Side-chain substitutions in an antibody Fv directed at a cation-translocating P-type ATPase

The target is a cation-translocating P-type ATPase from Actinomycetota, possibly a single domain of it: MPATETVRLDVEGMTCASCASRIERVLGKQDGVSEAVINYATGDAKVVFDPDLTGIGSLAEAVDKIGYGIRATEEHPAVPDAEVR

The starting Fv, numbered sequentially along each chain, is: VH: DVQLQESGPSLVKPSQTLSLTCSVTGDSIINEGWSWIRKFPGNRLEYMGYVFGPDLSYYNPSLKSRISITRDTSKNQYYLDLNSVTTEDTATYYCANRVRQYWGQGTLVTVSA VL: DIVLTQSPATLSVTPGNSVSLSCRASQSVYFNLHWYQQKSHESPRLLIKYASTRASGIPSRFRGRGRGTRFRLSINSVETEDFGMYFCQQKSVYQNTFGGGTKLEIK

Predicted starting complex, target first:
């Protein structure tokens, strides 16, 4: 059984509710993501993923590619060096 | 294999508009962000801005009144226009993919009377 | 505006030794901090994305760490091809800035 991680993120650049749906779809299509939920009103995101298949950097890159941004909250600090792909 | 190539004049007179073209091969420009960056004498890098899809452009605030970044998806090209140049705009200009970070080789533009 | 301050400005090292380069942001950039190498007469090359993720094809001797306002790039066992300029960059939807650079040179 692969382990999963849950991360909470802030999303940058959302200006409408349809933006949240697009970001959810993009994140949900990433390899290793089992859940991605965006709260448009708060700008918060919850992502559940397999850390062996993806990581916060890859998730951030996917969101950056469509013109938005994500940030880790203080509760989920960036993972340093050798464990990130 | 994505490649970017800058083209345009190497010498521009003060007060004129600097216009550069970035030609992209090996991938479509439609669904990504595409940047212009310049390196001044003395090795300082400045992010000038990017164009993204039909919806967004970003311009460095220090350039906002003078800069325009546009694209032509039928030619797979994007463009830099920098108005009212001075000698302080002398730099090597690079085009680059915003996220995947493919870069052109750079083109030196000198602004001189 | 977010200012990135890189230190030291110049770092002299004998090949085979290890070094660490610093980048400090004037306010939090979370993990949105990237590292580039630029050798003479070349375009910048992405080394580290999102604080700690090596870009494709980058040797494992390059490692990034940090979050928030303090970031480091480590180069373990420097090789002769590693000499050149190193820049940090922060980017968000609303702002992109580069640090002033660190020159890595042979001692």
């Amino acid at each position: 059984m692969p382990a999963t991680e849950t991360v909470r993120l802030d999303v940058e650049g959302m200006t409408c509710a349809s933006c949240a749906s697009r970001i959810e779809r993009v994140l949900g299509k990433q390899d290793g993501v089992s859940e991605a939920v965006i709260n448009y009103a708060t700008g918060d995101a919850k992502v559940v993923f397999d850390p062996d298949l993806t990581g916060i950097g890859s998730l951030a890159e996917a969101v950056d590619k469509i013109g938005y941004g994500i940030r880790a909250t203080e509760e989920h600090p960036a993972v340093p060096d050798a464990e990130v792909r | 294999d994505v490649q970017l190539q800058e083209s345009g004049p190497s010498l521009v007179k003060p007060s004129q508009t600097l216009s550069l073209t970035c030609s992209v091969t090996g991938d479509s420009i439609i669904n990504e962000g595409w940047s212009w960056i310049r390196k001044f004498p003395g090795n300082r890098l400045e992010y000038m801005g990017y164009v993204f899809g039909p919806d967004l452009s970003y311009y460095n605030p220090s350039l906002k009144s003078r800069i325009s970044i546009t694209r032509d998806t039928s030619k797979n090209q994007y463009y830099l226009d920098l108005n009212s140049v001075t000698t302080e705009d002398t730099a090597t200009y690079y085009c680059a993919n915003r996220v995947r970070q493919y870069w052109g080789q750079g083109t030196l533009v000198t602004v001189s009377a | 505006d977010i200012v990135l301050t890189q230190s030291p400005a110049t770092l002299s090292v004998t090949p085979g030794n290890s070094v660490s380069l610093s980048c400090r942001a004037s306010q939090s950039v979370y993990f949105n901090l990237h590292w580039y190498q630029q050798k003479s007469h070349e375009s910048p090359r992405l080394l580290i994305k999102y604080a700690s993720t090596r870009a494709s094809g980058i040797p494992s001797r390059f490692r990034g760490r940090g979050r928030g306002t303090r970031f480091r790039l480590s180069i373990n066992s420097v090789e002769t091809e590693d000499f050149g300029m190193y820049f940090c960059q922060q980017k968000s939807v609303y702002q992109n800035t580069f640090g002033g650079g660190t020159k890595l040179e042979i001692k």

All structures and binding effects described here are computed predictions, and none is an experimental finding.

The first mutant combines H:F52N, L:Y30Q and L:N32H (H: and L: mark the binder's heavy and light chains; target residues have no prefix). Initially, H:F52 rests against K65 and I66, L:Y30 lies on R71, and L:N32 hydrogen-bonds to the I70 backbone. The mutant is predicted to bind far more strongly than the starting design and becomes the best design so far. In a shifted pose, H:N52 meets G67, L:Q30 keeps R71 while packing against A72 and bonding to its backbone, and L:H32 adds R71 packing to the I70 bond. Fuller engagement of this target strand may outweigh the contacts that L:F31 loses there, although no single substitution can be credited.

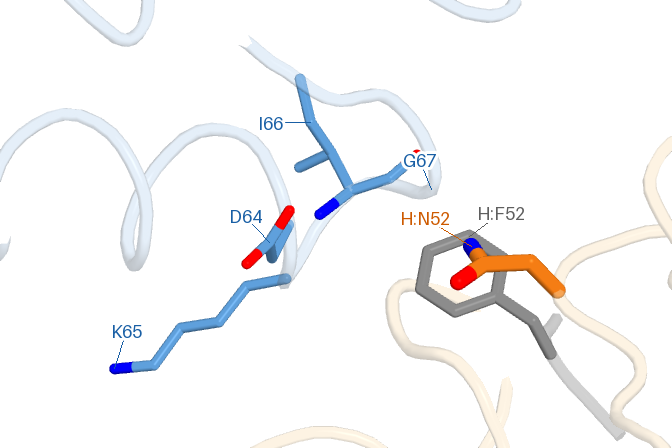
H:F52N beside target D64, K65, I66 and G67, with the old side chain gray, the new one orange and target residues blue. Dashes in these pictures mark polar contacts in a single prediction; a bond that most other predictions lack is treated as absent in the text.

The next mutant carries L:H32Y, L:K91S and L:Y94S. L:H32 contacts I70 and R71, L:K91 grazes R71, and L:Y94 lies against E12 while bonding to the G13 backbone. After these substitutions, the binder is expected to hold the target far more loosely than the best design so far. The pose moves, L:Y32 keeps R71 but loses the I70 bond, and neither serine makes much contact. Losing the bonds to the target backbone is a plausible cause, despite new ones elsewhere.

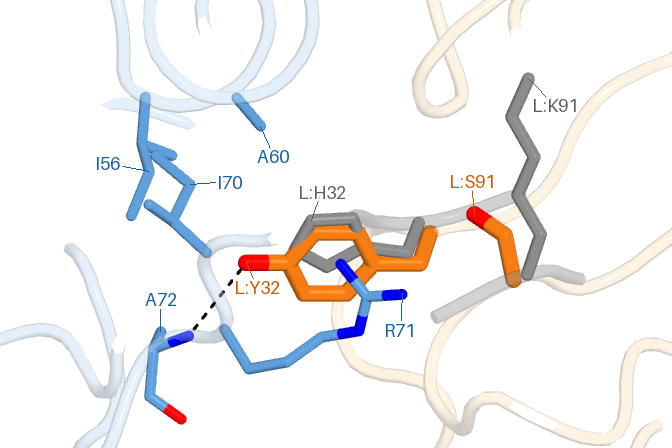
L:H32Y and L:K91S with target I56, A60, I70, R71 and A72, the old binder superimposed on the new pose.

L:S92F enlarges a serine that only brushes E12 and R71. The computed consequence is greatly weakened binding. L:F92 packs against R71 and bonds to it through its own backbone, but the pose shifts and neighboring L:V93 comes away from E12 and Y68. The ring seems to gain its contact at the expense of the surrounding loop.

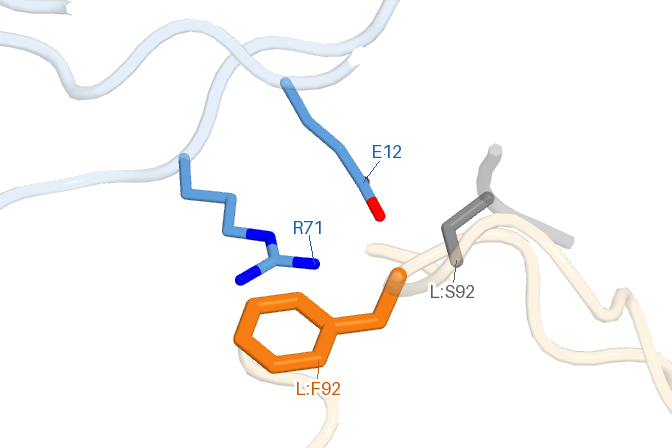
L:S92F with target E12 and R71.

L:S28G, L:Y50W and L:Y94F are introduced together. L:S28 has no stable contact, L:Y50 covers G57, A60 and E61 on a target helix and hydrogen-bonds to D64, and L:Y94 engages E12 and G13. Taken as a set, they appear in the model to disfavor binding. L:W50 still covers the helix but bonds to E61 in place of D64, and L:F94 retains E12 without the G13 bond. The missing tyrosine hydroxyls may matter, as may the contacts lost by H:R98, H:V99 and H:R100.

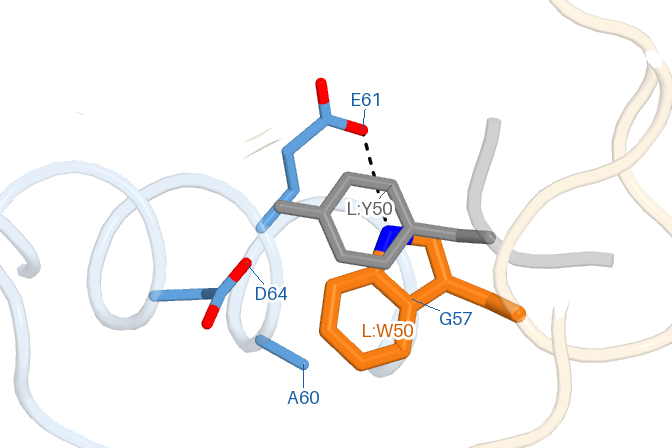
L:Y50W in the triple mutant, with target G57, A60, E61 and D64.

L:Y50W is then made alone, again replacing the tyrosine that lies on the helix and bonds to D64. This mutant is predicted to bind far less strongly than the best design so far. The indole packs broadly and bonds to E61 and the G57 backbone, while H:R98 and L:K91 form salt bridges with D64 and H:R100 leaves K65. These additions apparently cannot replace the tyrosine's bond to D64. The contacts do not explain why the penalty is larger than in the triple mutant.

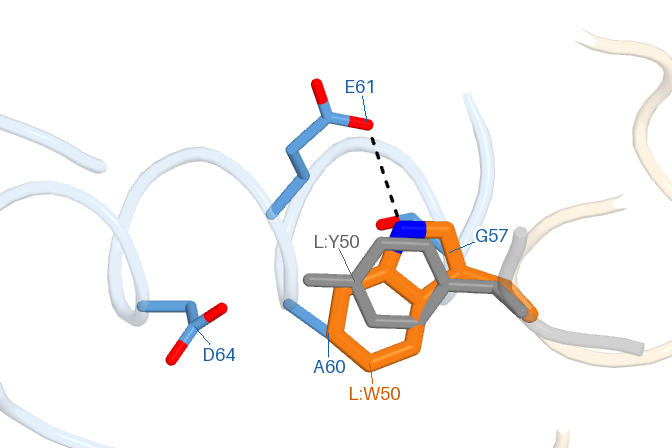
L:Y50W alone, with target G57, A60, E61 and D64.

Another mutant joins H:L56N, L:Q30Y and L:H32Y. H:L56 sits against G67 and Y68, while L:Q30 and L:H32 together span the strand from I70 to A72. With these changes, the modelled hold on the target is far looser. No reliable pose emerges, so new contacts cannot be assigned. Paired tyrosines might fit poorly along the strand, but this is conjecture.

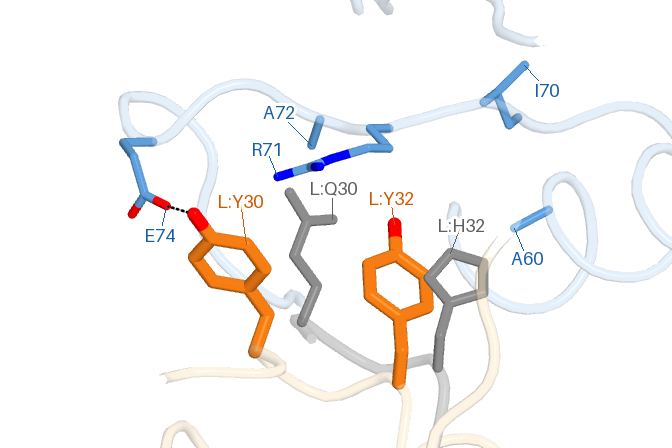
L:H32Y and L:Q30Y with target A60, I70, R71, A72 and E74.

L:K91S, by itself, shortens a lysine whose only contact is a marginal one with R71. The predicted result is a large loss of binding. The serine just reaches D64, the pose shifts, and H:R98, H:V99 and H:R100 lose contacts with D64, E61 and K65, respectively. The lysine may help position the binder over the acidic part of the helix, a role that its sparse direct contact would conceal.

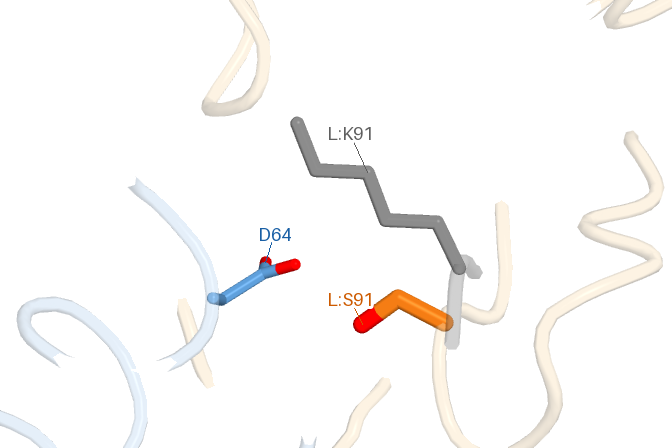
L:K91S with target D64.

L:Y50F removes only the hydroxyl from the tyrosine that covers G57, A60 and E61 and bonds to D64. On its own, it is computed to disfavor binding strongly. The ring stays on A60 and E61 but loses G57 and the D64 bond. As with tryptophan alone, H:R98 and L:K91 pair with D64 and H:R100 leaves K65. Both replacements suggest that this site needs a hydroxyl directed at D64 as well as an aromatic surface.

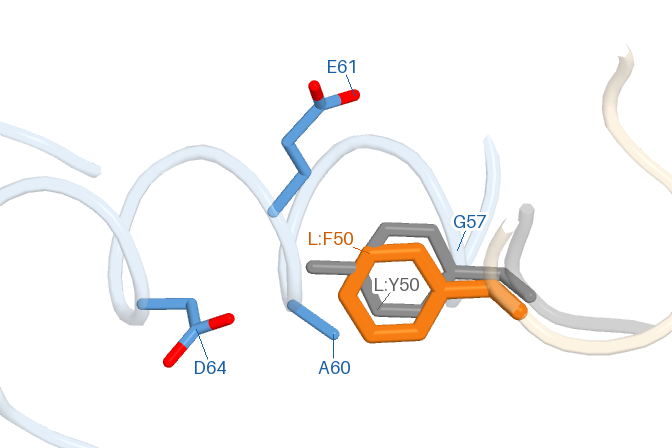
L:Y50F with target G57, A60, E61 and D64.

H:L56Q, L:H32Y and L:V93T alter the leucine on G67 and Y68, the histidine on I70 and R71, and the valine on E12 and Y68. In the prediction, this mutant binds far less strongly than the best design so far. H:Q56 bonds to T15, L:T93 bonds to E12 but leaves Y68, and L:Y32 preserves the histidine's contacts. The pose nevertheless shifts, and H:R98, H:V99 and H:R100 lose helix contacts, which may cost more than the new polar bonds return.

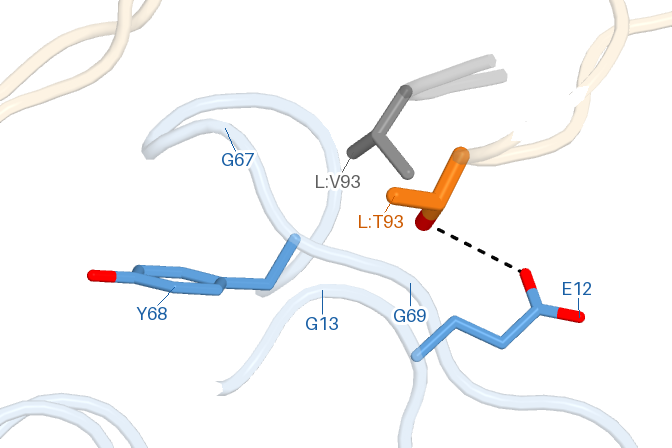
L:V93T with target E12, G13, G67, Y68 and G69.

H:L56Q and L:V93T, both at residues that touch Y68, are next combined with L:V29I, at a valine whose backbone bonds to R71. The binder is then expected to grip the target more loosely than the best design so far. H:Q56 again finds T15, L:T93 bonds to E12 and G69, and L:I29 scarcely reaches R71. The same heavy-chain contacts with the helix disappear. The milder penalty hints that L:H32Y harmed the preceding mutant, although L:V29I also differs between them.

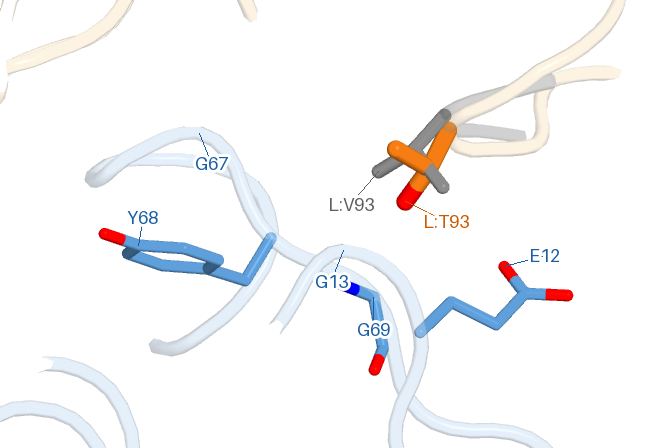
L:V93T among target E12, G13, G67, Y68 and G69.

H:P54D places an acid in CDR-H2, where the proline has no persistent target contact. The predicted consequence is strengthened binding, and this mutant is carried forward as the best design so far. H:D54 forms a salt bridge with R22 and a hydrogen bond with Y68, and H:N31 also bonds to R22. Charge pairing with this arginine probably drives the gain. New bonds from H:G33 to K65 and H:Y50 to G67 are less telling, since they also arise in mutants that fare worse.

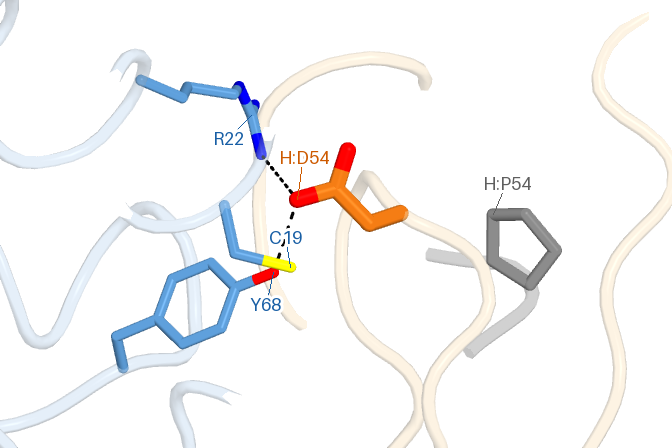
H:P54D with target C19, R22 and Y68, the old binder superimposed on the new pose.

H:G33A adds a methyl group to the glycine that now shares a backbone-to-backbone hydrogen bond with K65. In isolation, it appears neutral for predicted binding and is not retained. Alanine keeps the bond, as is reasonable for an interaction that needs no side chain. The bonds from H:N31 to R22 and H:N52 to Y68 vanish without evident cost.

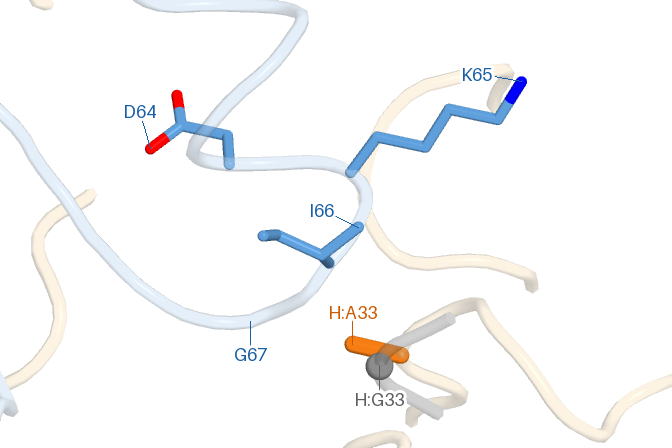
H:G33A with target D64, K65, I66 and G67.

The following mutant contains H:E32V, L:K91R and L:S92Y. H:E32 forms a salt bridge with K65, whereas L:K91 lightly touches D64 and R71, and L:S92 skims E12 and R71. The model has it binding far less strongly than the best design so far. L:R91 pairs with D64 and L:Y92 engages R71, but H:V32 cannot pair with K65, and CDR-H2 loses contacts with Y68 and G13. The missing charge and the ring at L:92, which recalls L:S92F, are both plausible causes.

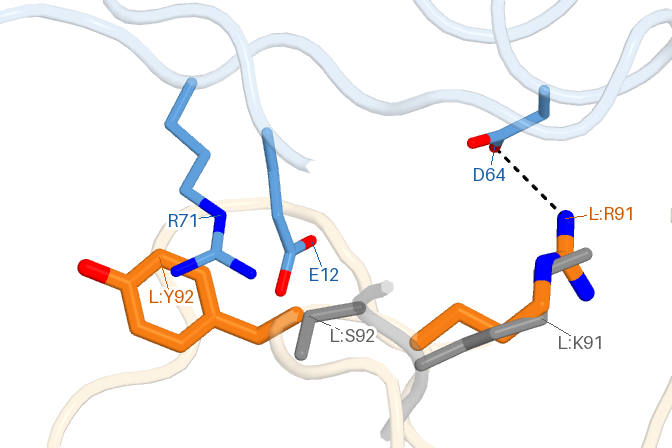
L:S92Y and L:K91R with target E12, D64 and R71.

H:L56P replaces the leucine resting on Y68. After this substitution, the binder is predicted to hold the target more loosely. Proline makes no lasting contact, nearby H:Y58 lets go of G13, and H:N31 loses R22. Reduced packing and a more constrained loop backbone probably outweigh the contacts gained with I66 and D64.

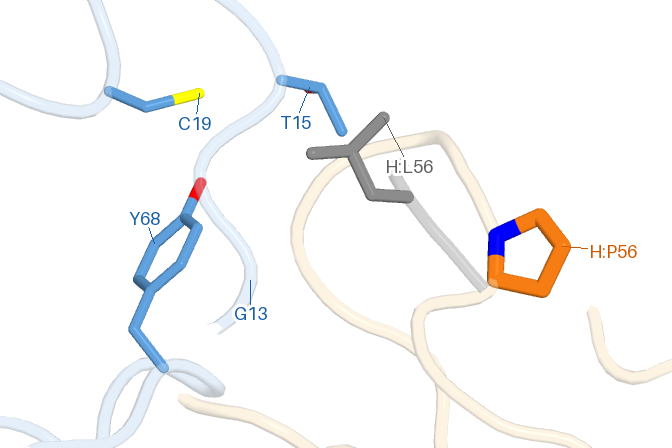
H:L56P with target G13, T15, C19 and Y68.

H:G33A returns alongside H:Y58V and L:S52T. H:G33 bonds to K65, H:Y58 lies on G13 and bonds to its backbone, and L:S52 has no regular partner. The computed consequence is preserved binding, and the best design so far is unchanged. H:A33 keeps its bond, H:V58 loses touch with the target, and L:T52 reaches A82. Either the G13 contact of H:Y58 contributes little or gains elsewhere offset its loss.

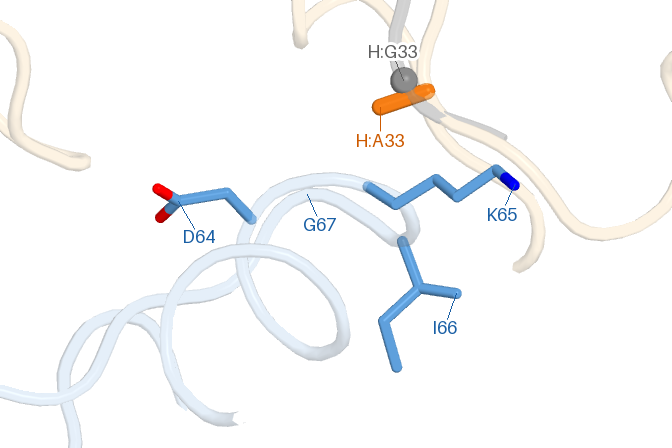
H:G33A in the triple mutant, with target D64, K65, I66 and G67.

H:I30T, H:G33A and H:L56Q change an isoleucine at the edge of R22, the glycine bonded to K65 and the leucine on Y68. Taken together, they appear binding-neutral in the model and are not adopted. H:T30 has no stable contact, H:A33 retains its bond, and H:Q56 hydrogen-bonds to T15 and Y68. Unlike proline, glutamine here stays engaged with Y68, so polar bonds may stand in for the leucine's packing.

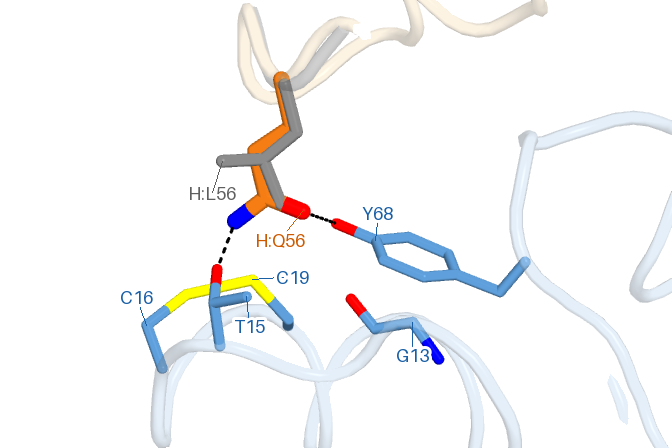
H:L56Q with target G13, T15, C16, C19 and Y68.

L:H32Q exchanges the histidine that bonds to the I70 backbone and lies against R71. This mutant is predicted to bind less strongly than the best design so far. Glutamine maintains the I70 bond but not the R71 packing, and the bonds from L:V29 to R71 and H:N31 to R22 are lost. The compact imidazole seems to combine hydrogen bonding with a flat packing surface in a way that the flexible glutamine does not.

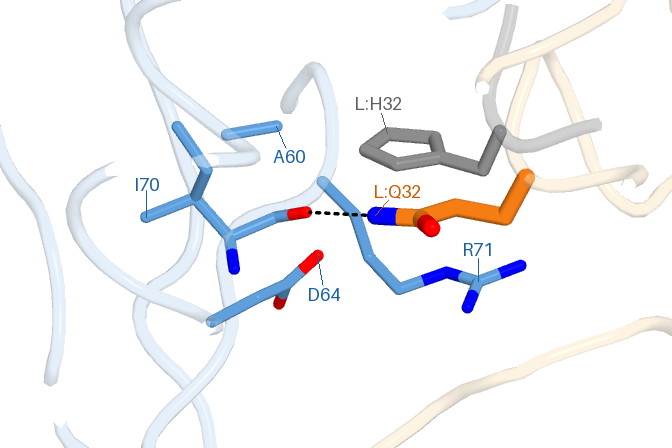
L:H32Q with target A60, D64, I70 and R71.

The best design overall carries H:F52N, H:P54D, L:Y30Q and L:N32H. Its interface is modelled with confidence, and it is predicted to bind far more strongly than the starting Fv. Its sequence is: VH: DVQLQESGPSLVKPSQTLSLTCSVTGDSIINEGWSWIRKFPGNRLEYMGYVNGDDLSYYNPSLKSRISITRDTSKNQYYLDLNSVTTEDTATYYCANRVRQYWGQGTLVTVSA VL: DIVLTQSPATLSVTPGNSVSLSCRASQSVQFHLHWYQQKSHESPRLLIKYASTRASGIPSRFRGRGRGTRFRLSINSVETEDFGMYFCQQKSVYQNTFGGGTKLEIK

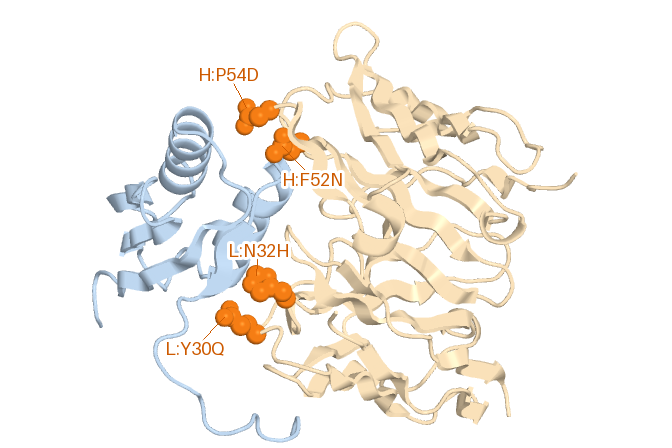
The final complex, with the target pale blue, the binder pale orange and side chains that differ from the start as orange spheres.

The predictions favor a binder that engages the target helix from I56 to I66, the following loop and strand through A72, and R22. On the helix, they call for tyrosine at L:50, with its hydroxyl on D64, in a setting where L:K49 pairs with E61, H:E32 pairs with K65, and L:F31 and H:V99 provide packing. Along the strand, they prefer histidine at L:32, bonding to I70 and lying against R71. Glutamine at L:30 and asparagine at H:52 belong to the favored combination, although their separate contributions are unknown. An aspartate at H:54, facing R22 and Y68, is the only gain traced to a single substitution. L:V93 and L:Y94 cover E12 and G13 and seem worth keeping, with the caveat that they are changed only in combinations.

The predictions disfavor phenylalanine or tryptophan at L:50, serine at L:91, an aromatic ring at L:92, proline at H:56 and glutamine at L:32, and every mutant with tyrosine at L:32 fares far worse. Alanine at H:33 is tolerated, as are glutamine at H:56 and valine at H:58 in particular combinations. Extra local contacts are generally not predicted to help when they displace the existing hydrogen bonds and packing around them.